Biochemist: This site on the HTH-type transcriptional regulator BetI mixes charged arginines with greasy helical side chains. How does a 76-residue minibinder accommodate both?

The target is: MPKVGMEPVRRKALVDAALRVIGDQGTLAVTMSEIARTAGVSPALAHHYFGSKEQLLIATIRSLLGKLRDDAVAAMKAAATPRERVSALIRVSFRADQFAPETVAAWLAFYSEAQRSEEVRRLLVIYARRLRSNLLVGLRALCPADDAERIAEGAAAMIDGLYIRQSLKSAPISIEASVALTEDYVNAHLRANGDGKYPSPRV

The starting binder is: MTESDIIEIFASLKTAKEAIKALKETVKNGQKVNAQIVADNAEFLLLDEDDEDTKKELKKALNDFLIAQGEEPIKF

Predicted complex (target, then binder):
């Protein structure tokens, strides 16, 4: 009987290795053998756990999305106000582990794969909808519903755009600058569309 | 329990089983909420679930909720 207690450890090692290999190479045109070698697992055992490279890549996406969910839940629970809840979601999106060059490169490879894989596309679409909806929860307490929806869509798009731009830069944008750009967008639109009154005209 | 409280519950869920319970309670109590926000959080948890029986139960609970809110059910 194989050692059953090692499966969760080896599955996680394969998922972590897949992320690293994809991120290092900037492509999904990696092999199960490359991933298995990086994980310290035989290719045969990797196929036993996941069945195919495609299923390992799906598990890798799900692992990233689950991490983002858990971080977002914790951050929202710690927020004291609706405005802080919006900031919490923005900061989670730019945490060091999520904004690392390898992880950003992997996200771009997943977006590319979504053009040809409905399963990958569905995962990314549902993630994007959840991010928008959770931003909207905080924003609906701060401005009228139509404005809150517009701001949520724009903030989510800015987060995505900053990920894309991060992958293109020889000198990456700092986490602090990325958070600040997204925060500035939200603040500017809340001031323009706030609960009934502008505090003052623009200078 | 306010709409805001219900939405916060759904935004805080981590598992399909938690979502099933929350959806059933929302329907049982006749609570009115933003159906799209609830559905977006619940559907995310559906895709994270591996157990086929749990997935079927969540799909049903989510569609019962949507119908109770006056919305169209999702074709899975």
């Amino acid at each position: 009987m194989p050692k059953v207690g090692m499966e969760p450890v080896r599955r996680k090692a394969l998922v972590d290795a897949a992320l690293r290999v994809i991120g290092d190479q900037g492509t999904l045109a990696v092999t199960m053998s490359e991933i298995a070698r990086t994980a310290g697992v035989s290719p045969a055992l990797a196929h036993h756990y996941f069945g195919s490279k495609e299923q390992l890549l799906i598990a890798t996406i799900r692992s990233l999305l689950g991490k983002l969910r858990d971080d977002a839940v914790a951050a929202m629970k710690a927020a004291a106000t609706p405005r802080e809840r919006v900031s919490a979601l923005i900061r989670v999106s730019f945490r060091a582990d999520q904004f690392a060059p390898e992880t950003v490169a992997a996200w771009l490879a997943f977006y590319s794969e979504a053009q040809r894989s409905e399963e990958v596309r569905r995962l990314l679409v549902i993630y994007a909808r959840r991010l928008r909806s959770n931003l909207l929860v905080g924003l609906r307490a701060l401005c009228p519903a139509d404005d809150a929806e517009r701001i949520a869509e724009g903030a989510a798009a800015m987060i995505d755009g900053l990920y894309i731009r991060q992958s293109l830069k020889s000198a990456p944008i700092s986490i602090e600058a990325s958070v600040a750009l997204t925060e500035d967008y939200v603040n500017a639109h809340l001031r323009a569309n706030g609960d009934g009154k502008y505090p003052s005209p623009r200078v | 329990m306010t709409e805001s409280d219900i939405i916060e519950i759904f935004a805080s869920l981590k598992t399909a089983k938690e979502a099933i319970k929350a959806l059933k309670e929302t329907v049982k109590n006749g609570q009115k909420v933003n159906a799209q926000i609830v559905a977006d959080n619940a559907e995310f948890l559906l895709l994270d679930e591996d157990d086929e029986d749990t997935k079927k139960e969540l799909k049903k609970a989510l569609n019962d909720f949507l119908i109770a809110q006056g919305e169209e059910p999702i074709k899975f």

Structural biologist: Structures and outcomes here are computed predictions, not measurements. Residues we mention from 62 upward are the target's; lower numbers are the binder's.

Biochemist: In helix 3, F44 contacts target L65, R69, I126, Y127 and R130, while L47 contacts L123 and I126. Would F44L with L47V make a stronger or weaker candidate?

Structural biologist: Weaker, the prediction says. L44 loses L65 and Y127, and V47 loses I126. Smaller side chains probably cover less surface, though neither edit is isolated.

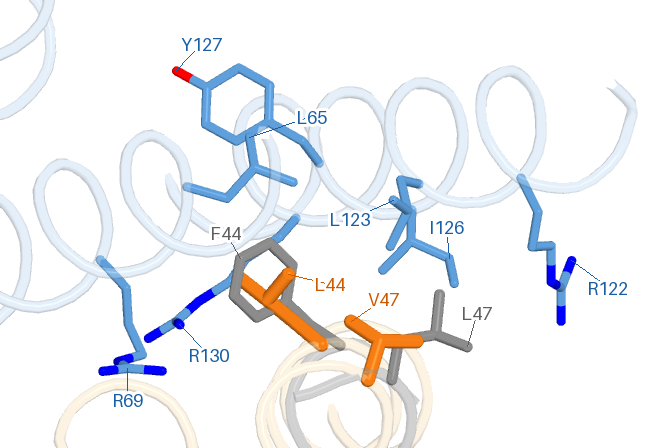
F44L and L47V near L65, L123, I126 and Y127, with old side chains gray, new ones orange and target residues blue. In every panel, a dashed line is a polar contact in that particular model; some don't hold up in repeat predictions, and the text doesn't count them.

Biochemist: N41, also in helix 3, hydrogen-bonds to target R130 and N134. Does N41Q enhance predicted affinity?

Structural biologist: No, it is greatly diminished. Glutamine keeps both partners, but E3, K14 and I37 lose contacts. Its extra length may push the binder out of register.

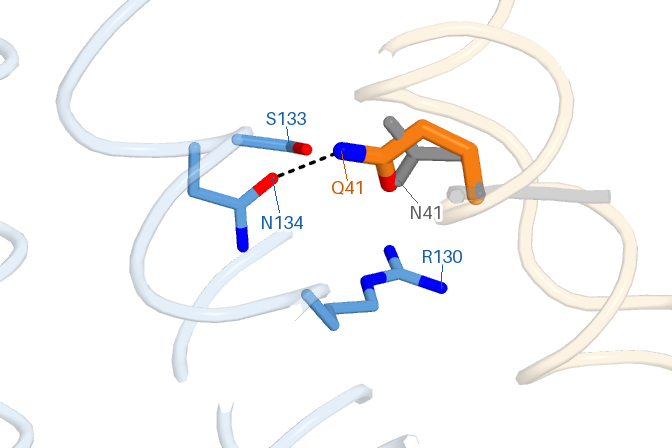
N41Q beside target R130, S133 and N134.

Biochemist: Loop residue N34 grazes target R140. Does N34Q hold on more tightly?

Structural biologist: Seemingly not; the modelled grip loosens. Q34 only brushes L136 and R140, while A11 and D48 lose backbone hydrogen bonds. The local contacts don't explain why.

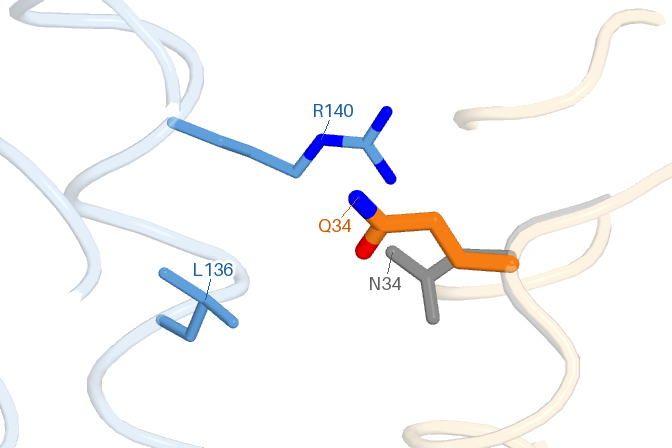
N34Q with target L136 and R140.

Biochemist: Loop residue K14 rests against target D70 and V73. D48, in helix 3, has a salt bridge with R69 and a backbone hydrogen bond to R62. Any penalty from K14W with D48Q?

Structural biologist: Yes, a predicted penalty. W14 adds A74 and K77, while Q48 trades the bridge for packing. E3 also loses its bridge to R140. Either edit could be responsible.

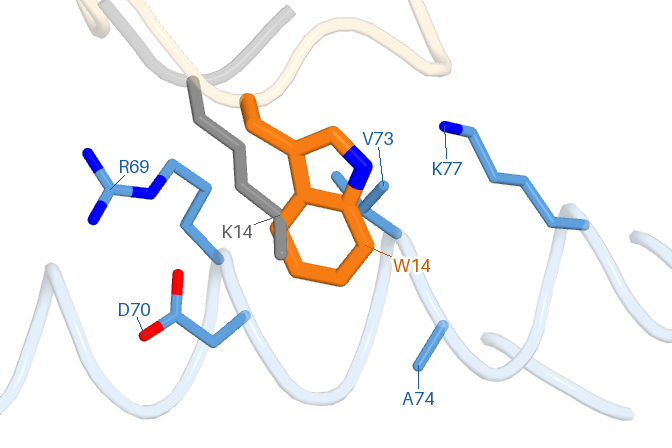
K14W near target D70, V73, A74 and K77.

Biochemist: E43, in helix 3, touches target I126. Would E43R, with K14F beside D70 and V73, be stronger or weaker?

Structural biologist: Far weaker, by prediction. No reliable binding arrangement emerges, so contacts cannot explain it.

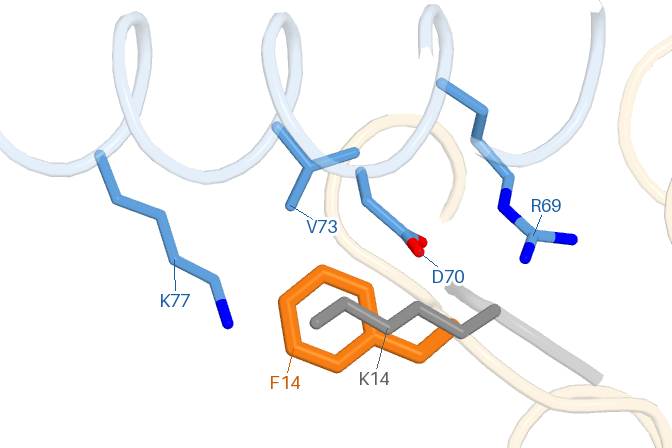
K14F with target D70 and V73.

Biochemist: Loop residue L13 lightly touches target R69, V73 and R130. Does L13W enhance affinity?

Structural biologist: No, computed affinity falls. Tryptophan only skims R69 and V73, and A11 loses its backbone bond to R130. The bulk may disturb neighbours without adding useful packing.

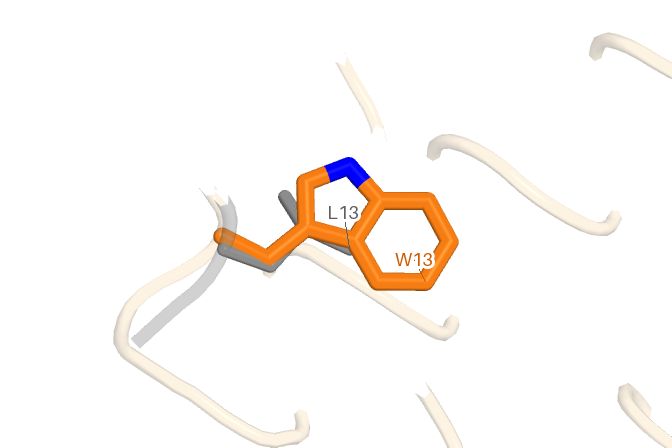
L13W, with no target residue close enough to draw.

Biochemist: Does E43F alone, at the contact with target I126, tighten the hold?

Structural biologist: The predicted hold loosens sharply, and the binder's placement becomes uncertain. Perhaps a rigid ring fits poorly here.

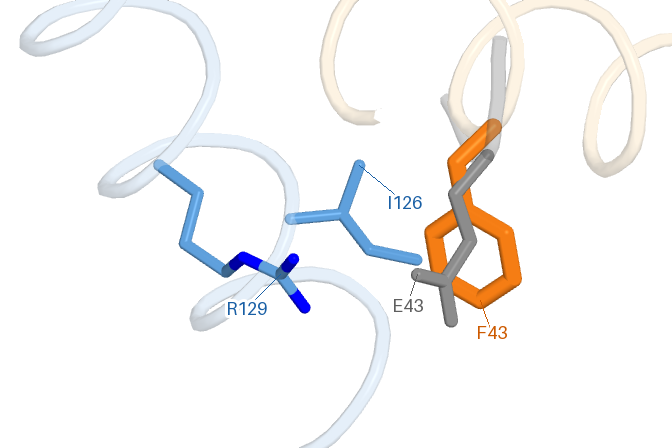
E43F with target I126 and R129.

Biochemist: Q36, in helix 3, grazes target R132 and S133. Any penalty from Q36Y together with E43V at the I126 contact?

Structural biologist: Yes, a computed penalty. The binder sits differently, with Y36 hydrogen-bonding to R129 and lying against R130, and V43 still on I126. The shift may be costly, but neither edit can be singled out.

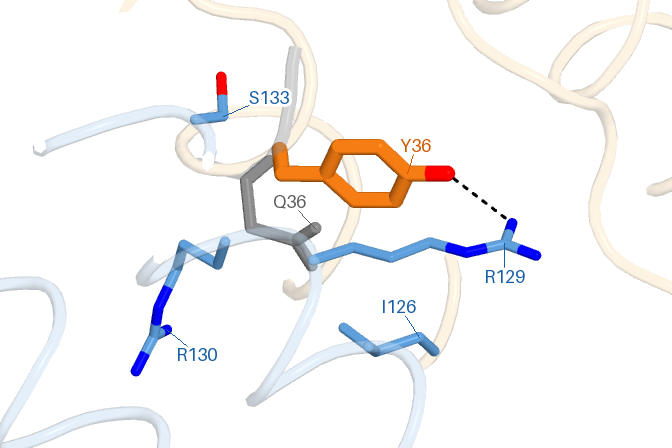
Q36Y near target R129 and R130, with the old binder laid onto the new pose.

Biochemist: I37, in helix 3, nestles against target S133, L136 and V137. Is I37T stronger or weaker?

Structural biologist: Neither; it is predicted to be equivalent. Threonine keeps only S133, suggesting that some of this greasy contact is dispensable.

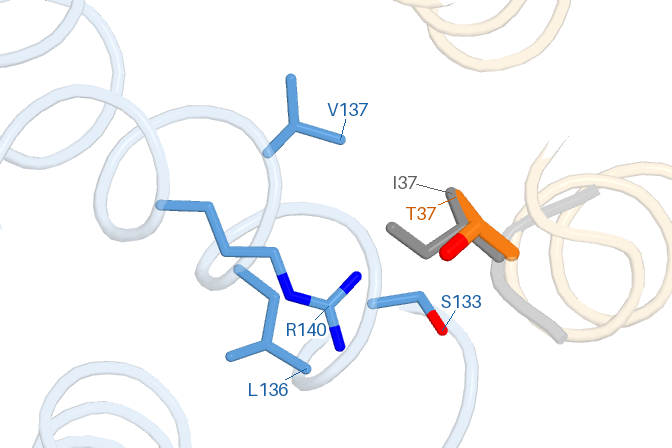
I37T beside target S133, L136 and V137.

Biochemist: K14D and E43Y alter the contacts with target D70, V73 and I126. Is affinity enhanced?

Structural biologist: No, expected affinity drops steeply, with no trustworthy pose. Aspartate might repel D70, and tyrosine might share phenylalanine's difficulty.

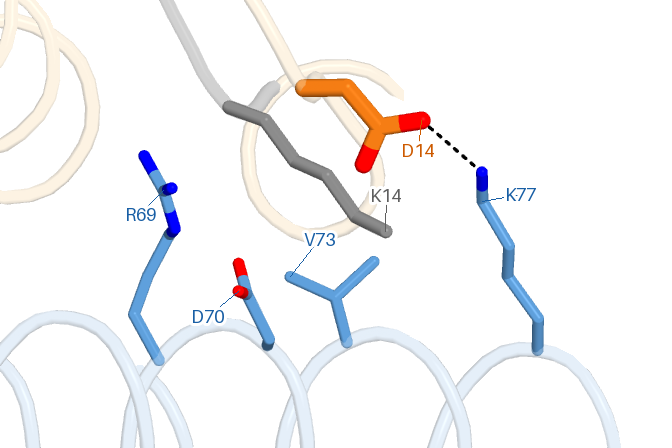
K14D with target R69, D70 and V73.

Biochemist: Does E43L, again facing target I126, grip more tightly?

Structural biologist: The modelled grip stays similar. Leucine keeps I126, so the negative charge appears unnecessary. The start remains the best design so far.

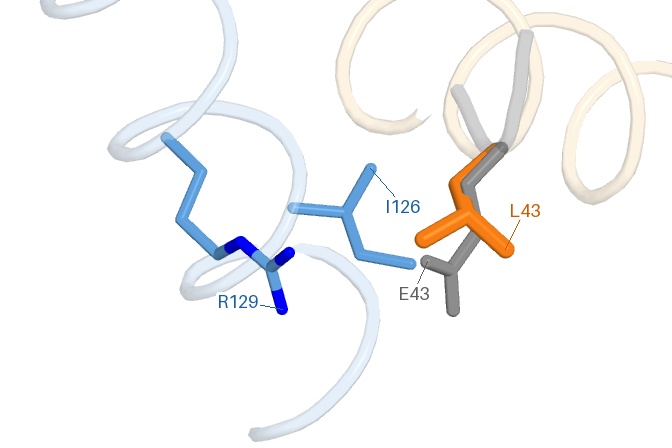
E43L beside target I126 and R129.

Biochemist: Any penalty from D48L, replacing the aspartate that bonds to target R62 and R69?

Structural biologist: None; it's a large predicted bonus, and the edit is carried forward. Leucine keeps the backbone bond and lies against R62, L65 and R69, while K14 gains a salt bridge with D70. Arginine has a hydrocarbon stem beneath its charged tip, and covering those stems and L65 probably outweighs the lost ion pair.

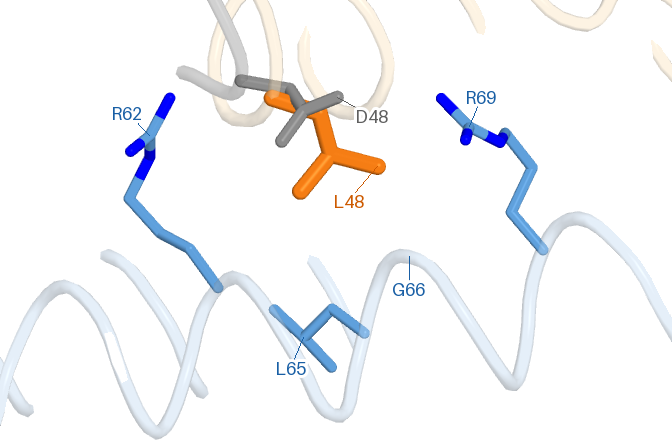
D48L among target R62, L65, G66 and R69.

Biochemist: In that design, S12 in helix 1 touches target K77. Is S12E stronger or weaker?

Structural biologist: Slightly stronger in the prediction, so it stays. Glutamate keeps K77 and reaches R85, forming a salt bridge that plausibly supplies the gain.

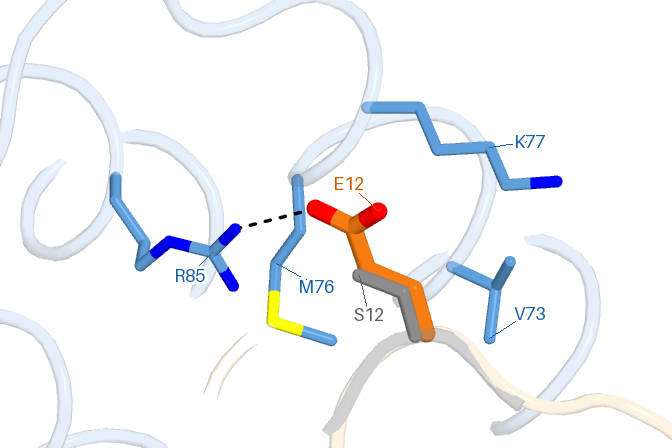
S12E near target K77 and R85.

Biochemist: Does I37S, at the target's S133, L136 and V137 patch, enhance affinity over the best design so far?

Structural biologist: No, predicted affinity slips slightly. Serine merely brushes S133 and R140, and I7 loses V137. Given threonine's result, a branched side chain may help support this region.

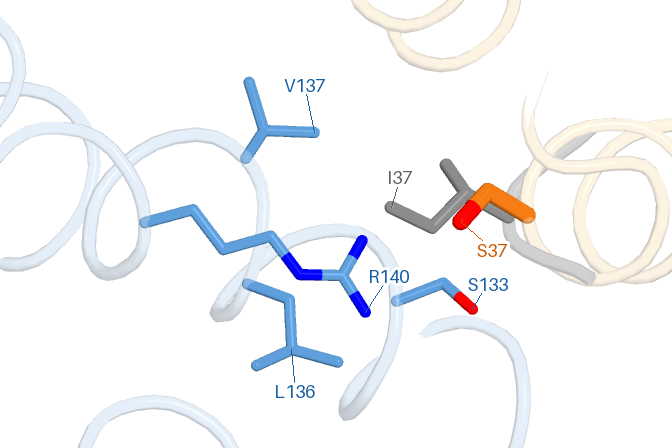
I37S with target S133, V137 and R140.

Biochemist: I7, in helix 1, contacts target V137. L47 contacts L123 and I126, with a backbone bond to R62. Does a step combining I7L and L47A hold more tightly?

Structural biologist: Slightly, as modelled, and both edits are kept. L7 retains V137, while A47 loses L123 but keeps the rest. These contacts neither explain the gain nor assign it to one edit.

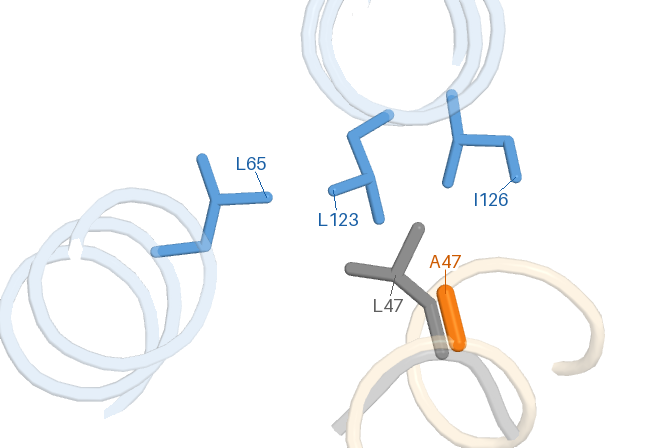
L47A near target L65, L123 and I126.

Biochemist: F44 still spans target L65, R69, I126, Y127 and R130. Any penalty from F44Q?

Structural biologist: Yes, a predicted one. Glutamine hydrogen-bonds to R130 but gives up L65, R69 and Y127. A polar bond apparently cannot replace the ring's broad packing.

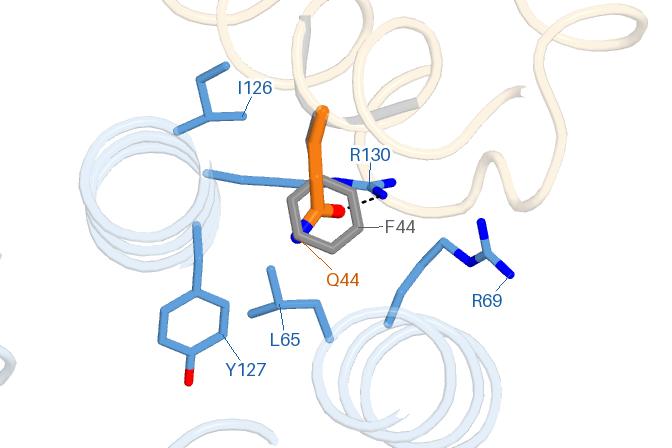
F44Q among target L65, R69, I126, Y127 and R130.

Biochemist: K14 now pairs with target D70, touches V73 and has a backbone bond to R69. Is K14L stronger or weaker?

Structural biologist: Neither; the prediction is comparable, and lysine stays. Leucine loses the salt bridge but rests against R69 and V73, which may compensate.

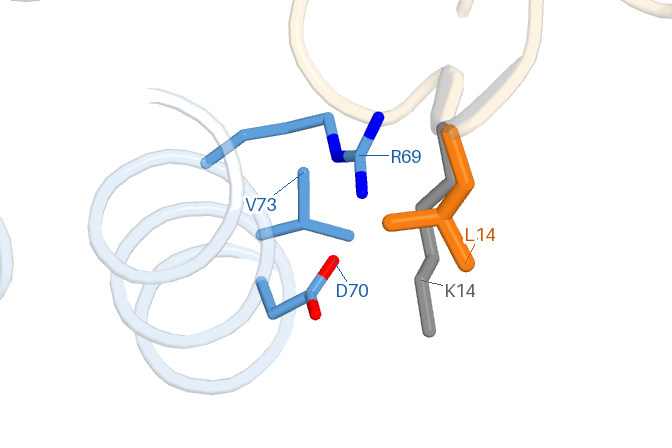
K14L beside target R69, D70 and V73.

Biochemist: Which design is best overall?

Structural biologist: The one carrying I7L, S12E, L47A and D48L, predicted to bind far better than the start, with a confidently modelled interface: MTESDILEIFAELKTAKEAIKALKETVKNGQKVNAQIVADNAEFLLALEDDEDTKKELKKALNDFLIAQGEEPIKF

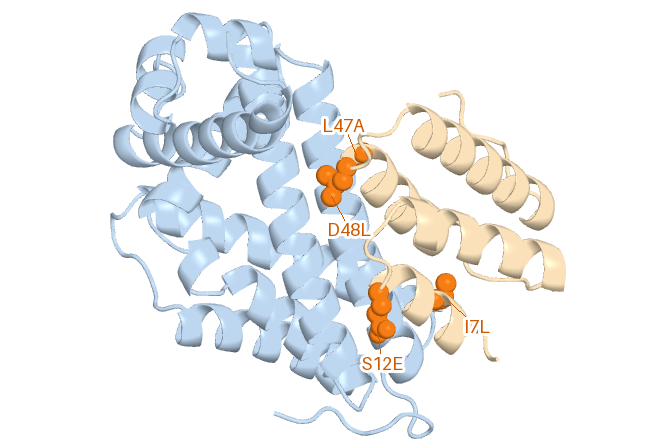
The final complex, target pale blue and binder pale orange, with side chains changed from the start as orange spheres.

Biochemist: So what does this target want from a binder?

Structural biologist: The predictions favor hydrophobic packing from helix 3, even among arginines: phenylalanine at 44 and leucine at 48, both reaching target L65. Beside them, they prefer the short amide of N41 for R130 and N134, and a branched residue at 37. Small alanine suffices at 47, at least alongside L7. Around this core, acidic residues meet arginine tips: E3 with R140, E8 and E12 with R85, and D50 with R62. Position 14 accepts lysine or leucine.

They disfavor lengthening N34 or N41, replacing the ring at 44, and putting tryptophan at 13 or an aromatic residue at 43.